# A minibinder for a Rickettsieae histidine phosphatase family protein

The target is a histidine phosphatase family protein from Rickettsieae, possibly a single domain of a longer chain.

Target sequence: MSLTKKFIFVRHGSTDWNMDLLHLGFKDYQLNLTGIKEARNAAITISEYLKKIHAKKATLISSNLNRAKETAQIISDYNKLPIFYNSNLNERYFGEHNNKLITPEEETSFDRRVATTILDILLKKHDNLIIVSHLEVFKSIQKTLINNYLLEYIQKGQVMVFTYNNSSQWSLGSIVSIMGLLPDEDFLNQF

The site is largely helical, taking in residues from Thr108 to Lys124 and from Lys143 to Ile146. Strand residues Lys5 and Tyr164 and several loops complete it. The binder is a helical miniprotein of 65 residues.

Starting binder: SQAALELAAFFIDRGNFELLSAFVPFAIRLEYGADPRPELADVQRALESGSPEEREAFERWMRRQ

Modelled complex:
Amino acid sequence: MSLTKKFIFVRHGSTDWNMDLLHLGFKDYQLNLTGIKEARNAAITISEYLKKIHAKKATLISSNLNRAKETAQIISDYNKLPIFYNSNLNERYFGEHNNKLITPEEETSFDRRVATTILDILLKKHDNLIIVSHLEVFKSIQKTLINNYLLEYIQKGQVMVFTYNNSSQWSLGSIVSIMGLLPDEDFLNQF
Amino acid sequence: SQAALELAAFFIDRGNFELLSAFVPFAIRLEYGADPRPELADVQRALESGSPEEREAFERWMRRQ
């Protein structure tokens, strides 16, 4: 009667910070070239992991912000996986937006939507769950599951695994591709 | 499962992440039909340091399971 629960968390790939678009109220930046390469590396990392655990099926659930959608799409295309979108996985909104009076997302409200969303997702029986989202969401998930911050920063495109074991503890580990140990841009460009 | 989400939201609104982090795995075990008794002990310990309102809310939720 062992119940082990795992899910993968991916931070979206890099985008270009664009002062002109920010002043026009556009916060939904697309991946830049580096971000596409980061997403391709995440896709390969996930492919190797799924093979290692003998998984034939996995499901992506992504923030619906463009940078997360594009990261999830690259992972999906490489691994032939379905994607579902959930705006409650969107990054915390801080209200810095072209001089409009927009209320920043209060920390409790942000933690509430992340916690209820992650619990709802985990209560469903997904085959090998993969979440594509953002740094503040990653931190809030740790607060929800662990009541602590084991890791306050992950790189864009980094692939993390949350694992619940029979000792009633969550653990957190990074997955690294064998190809990630070989800096070969020609390989990454094969996508 | 909607009732579990509402209870989690209640704990968050009160800032009780100790109770929330114990409750989440308990709720998951119940949903999957596994024996939740180990996680119940963790929840009970967190309830001892929580408020009467949190205890009542958890007990009300439990009666519906």

Structures and effects alike are computed rather than measured, and each effect reflects how a structure prediction model rates the interface. Every design is built on and compared with the reference, the best design up to that point.

## Helices 1 and 2 near Arg112 and Lys125

What happens when A9K/Y32S changes both helices? The design ranks far lower, and no reliable complex emerges. In the reference, binder Ala9 rests against target Arg112. Binder Tyr32 lies against target Leu123 and Lys125, hydrogen bonding to Lys5 and the backbone of Leu122 and Lys124. Lysine may be repelled by the arginine, and serine is probably too short to replace tyrosine, but their effects cannot be separated.

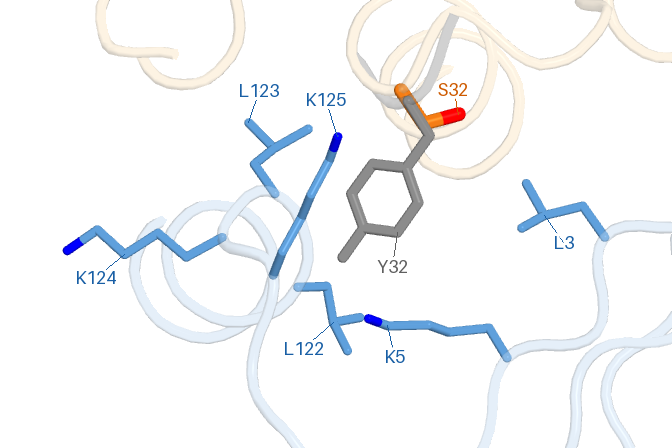
Y32S laid onto the earlier pose near target Lys5 and Leu122 to Lys125, with the old side chain gray, the new one orange and target residues blue. The close-ups each come from a single predicted structure, whose polar contacts are dashed; only those that persist from model to model count as bonds in the text.

How does I12Q fare in helix 1? It is predicted to impair binding severely. Binder Ile12 nestles against target Asp111, Arg112 and Ala115, whereas the glutamine design has no dependable placement. Even charged residues offer nonpolar carbon surfaces, and a flexible, polar side chain may cover these poorly.

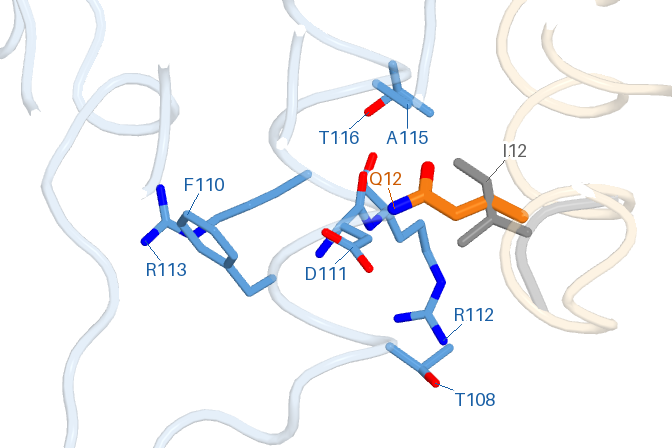
I12Q laid onto the earlier pose, beside target Asp111, Arg112 and Ala115.

## The glutamates near Asn147 and Tyr164

What does reversing a charge with E18R do? This design ranks higher and becomes the reference. Position 18, in binder helix 2, only grazes target Asn147 with either side chain, so the contacts do not explain the gain.

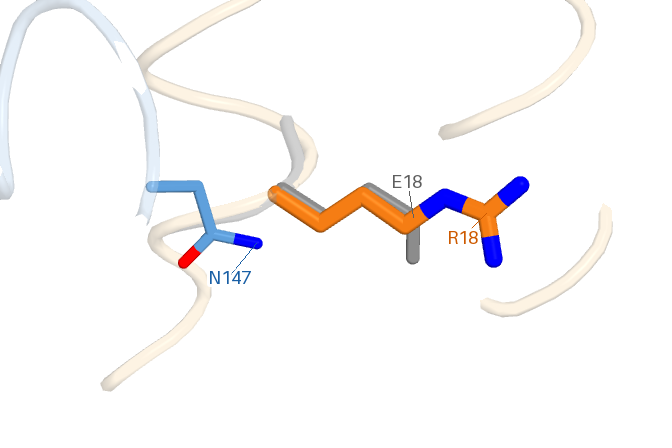
E18R beside target Asn147.

And E39L, in helix 3? The result is a poorer predicted binder. Binder Glu39 leans on target Tyr164 and hydrogen bonds to it, while leucine merely brushes Tyr164, Ser167 and Ser168. Contacts shift elsewhere too: binder Arg29 gains a hydrogen bond to Tyr164, and binder Ala9 and Ile12 lose their packing with target Arg112 and Asp111, respectively. Losing the glutamate's bond is a plausible cause.

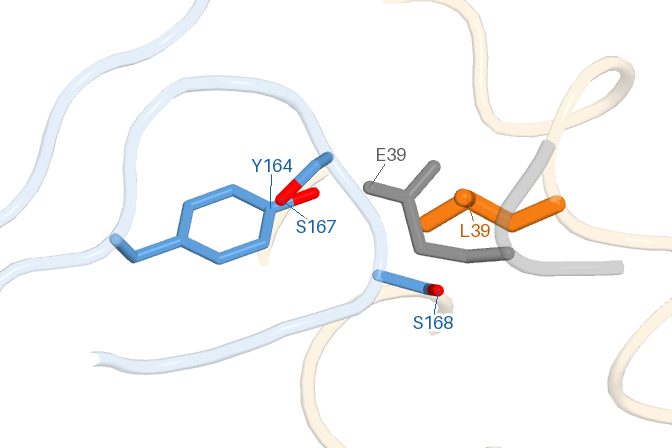
E39L beside target Tyr164, Ser167 and Ser168.

## The start of helix 1

What follows from L5Q? The substitution is predicted to be tolerated, ranking about level, and the reference keeps leucine. Binder Leu5 sits against target Leu119 and Asp120. Glutamine instead meets Thr116 and Asp120, hydrogen bonding to the latter, while binder Asp42 loses a bond to target Ser168. The new polar contact may offset what is lost.

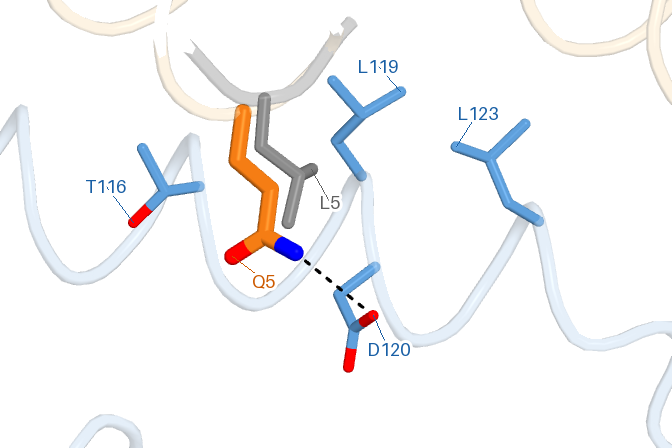
L5Q beside target Thr116, Leu119 and Asp120.

How does L5N compare? It ranks far lower. Leucine's contacts with target Leu119 and Asp120 give way to a complex too uncertain to interpret. Since glutamine is tolerated, polarity alone is an unlikely explanation. Asparagine is shorter and less inclined to form a helix, and either could matter.

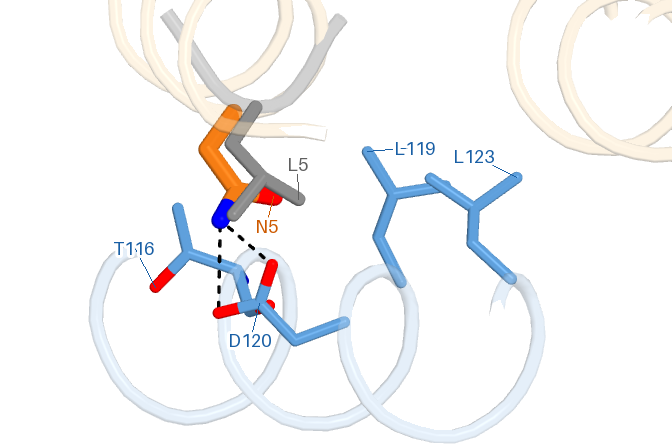
L5N near target Thr116, Leu119 and Asp120.

## Helix 3 and the other contact patches

What comes of P38E in helix 3? It is predicted to be advantageous and joins Arg18 in the reference. Binder Pro38 skims target Ser168, while glutamate settles against Ser167. That closer contact may help, as may a backbone freed from proline's constraints.

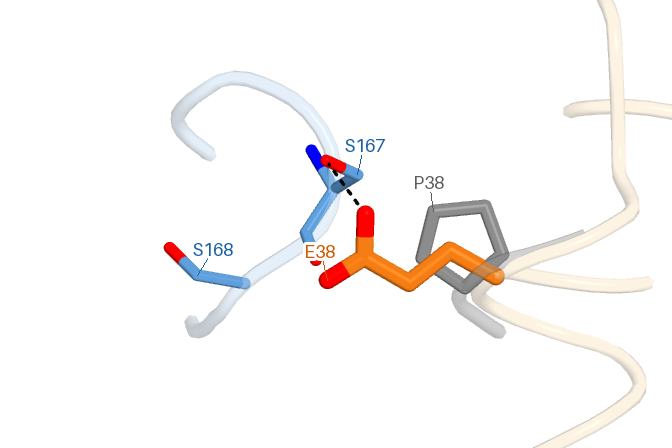
P38E beside target Ser167 and Ser168.

What about E31D/E39Q? The pair is predicted to be highly damaging, leaving no trustworthy pose. In the reference, Glu31 of binder helix 2 rests on target Leu123, and binder Glu39 hydrogen bonds to target Tyr164. One substitution shortens a side chain and the other removes a charge, and either or both could be responsible.

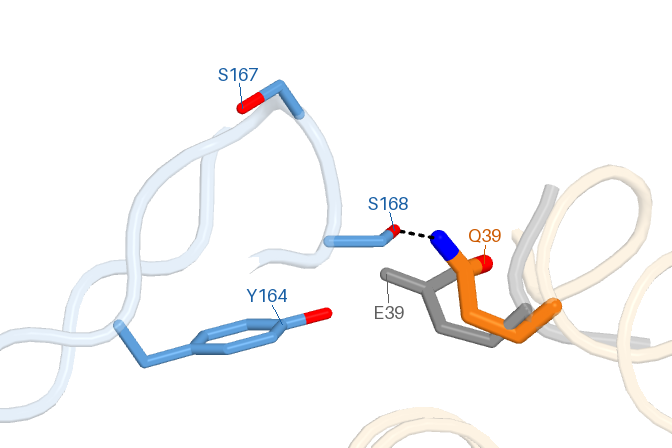
E39Q near target Tyr164, Ser167 and Ser168.

Where does F17N/E38P land? It ranks lower. In binder helix 2, Phe17 spreads across target Asp111, Lys143 and Asn147, but asparagine keeps only Lys143. The restored proline gives up target Ser167 for a faint touch on Ser168. Because proline has already ranked below glutamate here, the drop cannot be pinned on the missing aromatic ring.

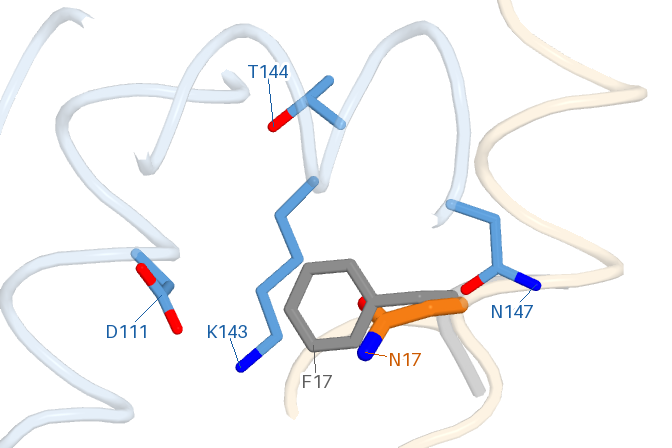
F17N near target Asp111, Lys143 and Asn147.

Back in helix 1, what is the effect of A9G? It is predicted to impair binding. Binder Ala9 sets its methyl group against target Arg112, whereas glycine hardly reaches Arg112 or Thr116. Glycine also makes helices more flexible, so the cost may lie in both packing and stability.

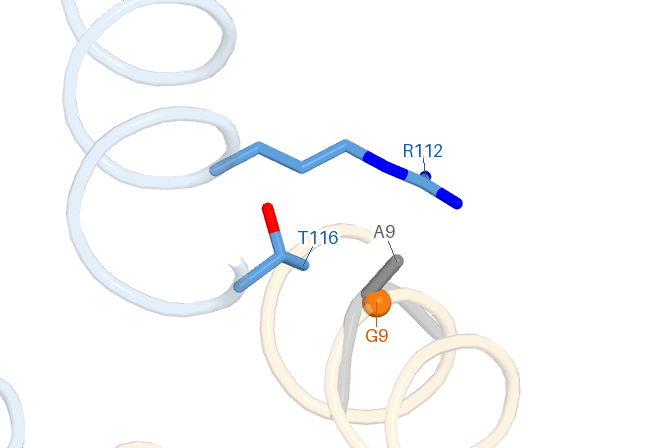
A9G beside target Arg112 and Thr116.

What does shortening a helix 3 side chain with E39D do? It yields a poorer predicted binder. Aspartate keeps the glutamate's hydrogen bond to target Tyr164 and adds another to Ser168, so the contacts alone do not account for the decline. Glutamate's longer reach or greater helix preference may matter.

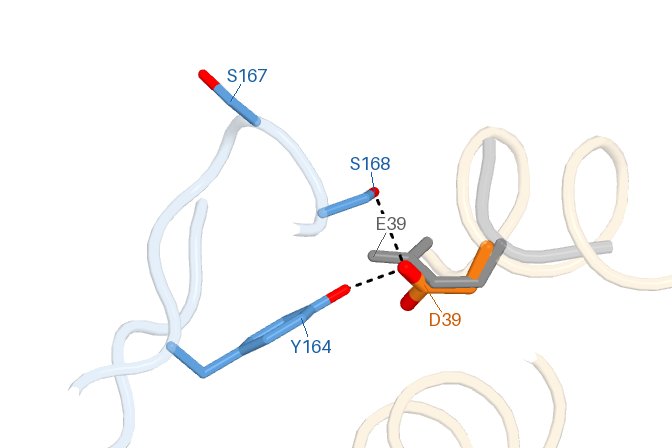
E39D beside target Tyr164, Ser167 and Ser168.

How does E39L behave now that the binder carries Glu38? It ranks lower here too. Leucine cannot form the hydrogen bond to target Tyr164 and makes only glancing contact. Together with the aspartate result, this suggests that position 39 needs both a hydrogen bond acceptor and suitable geometry.

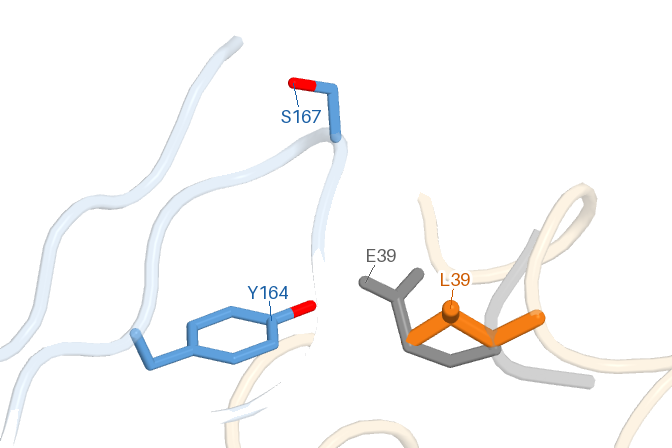
E39L beside target Tyr164 and Ser167.

## Around Leu122 and Leu123, and across to helix 1

What does I28L/Y32I do to helix 2? The design is a much poorer predicted binder. Binder Ile28 contacts target Leu122, and leucine extends this to Leu123. Meanwhile, binder Tyr32's packing on target Leu3, Leu123 and Lys125 and all its hydrogen bonds dwindle to isoleucine's light touch on Leu3. That loss is the likelier cause, though it is not isolated.

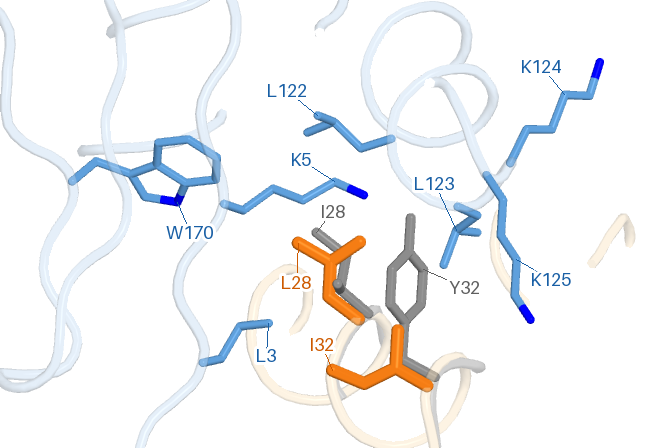
I28L/Y32I near target Leu3, Lys5 and Leu122 to Lys125.

How does A27H/I28L turn out? It ranks far lower. Binder Ala27, in helix 2, scarcely meets target Leu119 and Leu123, while histidine presses against Leu123. Binder Leu28 again reaches target Leu122 and Leu123, and binder Ala34 picks up target Met1. These added contacts do not explain the fall, although a bulky, polar ring may suit this leucine patch badly.

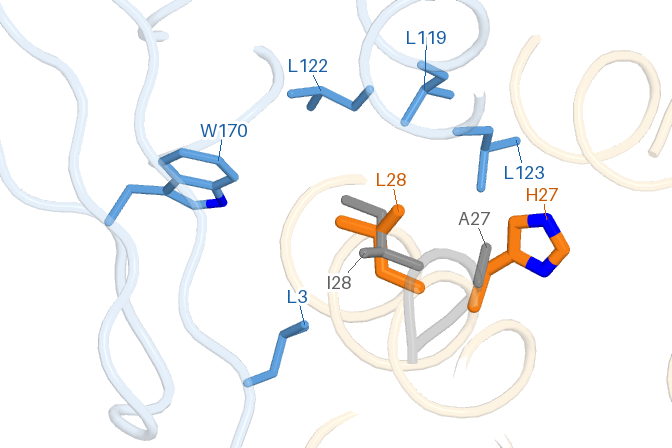
A27H/I28L beside target Leu119, Leu122 and Leu123.

And I12V/I28L? The pair is predicted to improve binding greatly and becomes the reference. Binder Val12 keeps isoleucine's contacts with target Asp111 and Arg112 but drops Ala115. Binder Leu28 adds target Leu123 to Leu122, and binder Tyr32 gains packing on target Lys5. The smaller valine may let the helices seat better, but neither substitution appears alone, so the credit is shared. The result does suggest that Leu28's earlier partners caused those declines.

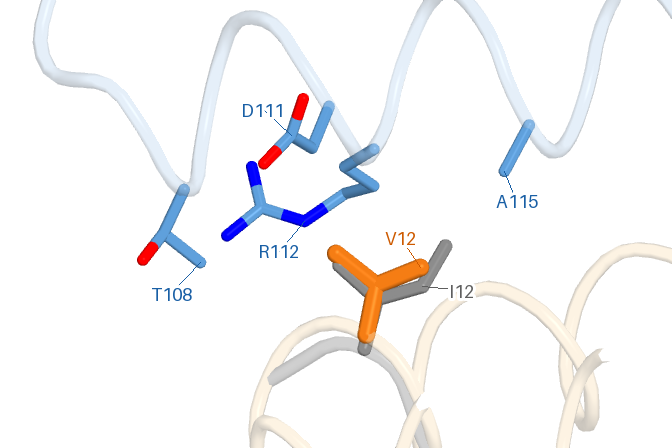
I12V beside target Asp111, Arg112 and Ala115.

## What the target wants

The best design carries I12V/E18R/I28L/P38E. It ranks far higher than the start, and its interface is predicted with confidence.

Final binder: SQAALELAAFFVDRGNFRLLSAFVPFALRLEYGADPREELADVQRALESGSPEEREAFERWMRRQ

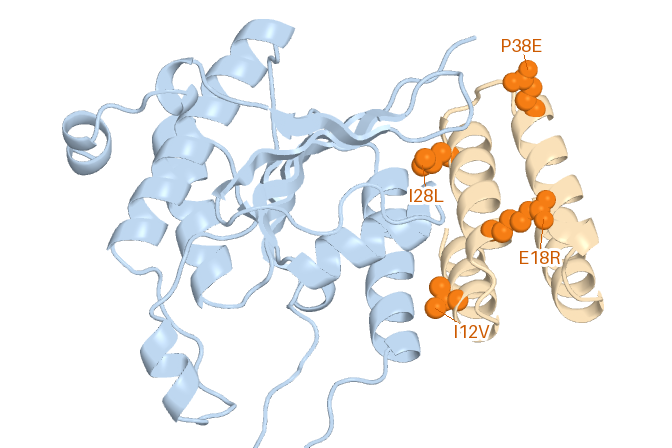
The final complex, with the target pale blue, the binder pale orange and side chains that differ from the start as orange spheres.

In binder helix 1, the predictions favor compact nonpolar side chains, Ala9 and Val12, against target Arg112, which also forms a salt bridge with binder Asp13. Position 5 accepts leucine or glutamine.

In binder helix 2, they favor a hydrophobic face, with Phe17, Leu20, Val24 and Leu28 meeting target Lys143, Thr144, Leu119 and Leu122, respectively. Binder Tyr32 supplies a ring and hydrogen bonds around target Lys5 and Lys125. None of these positions is tested alone. Glutamate is preferred at binder position 39, facing target Tyr164. Binder Arg18 and Glu38 are also favored, although neither is a main contact in the final model.

The predictions argue against Asn5, Gly9, Gln12, and leucine or aspartate at 39 in the binder. They also disfavor the tested pairs that remove Tyr32 or Phe17, enlarge Ala27, or alter Glu31 and Glu39 together.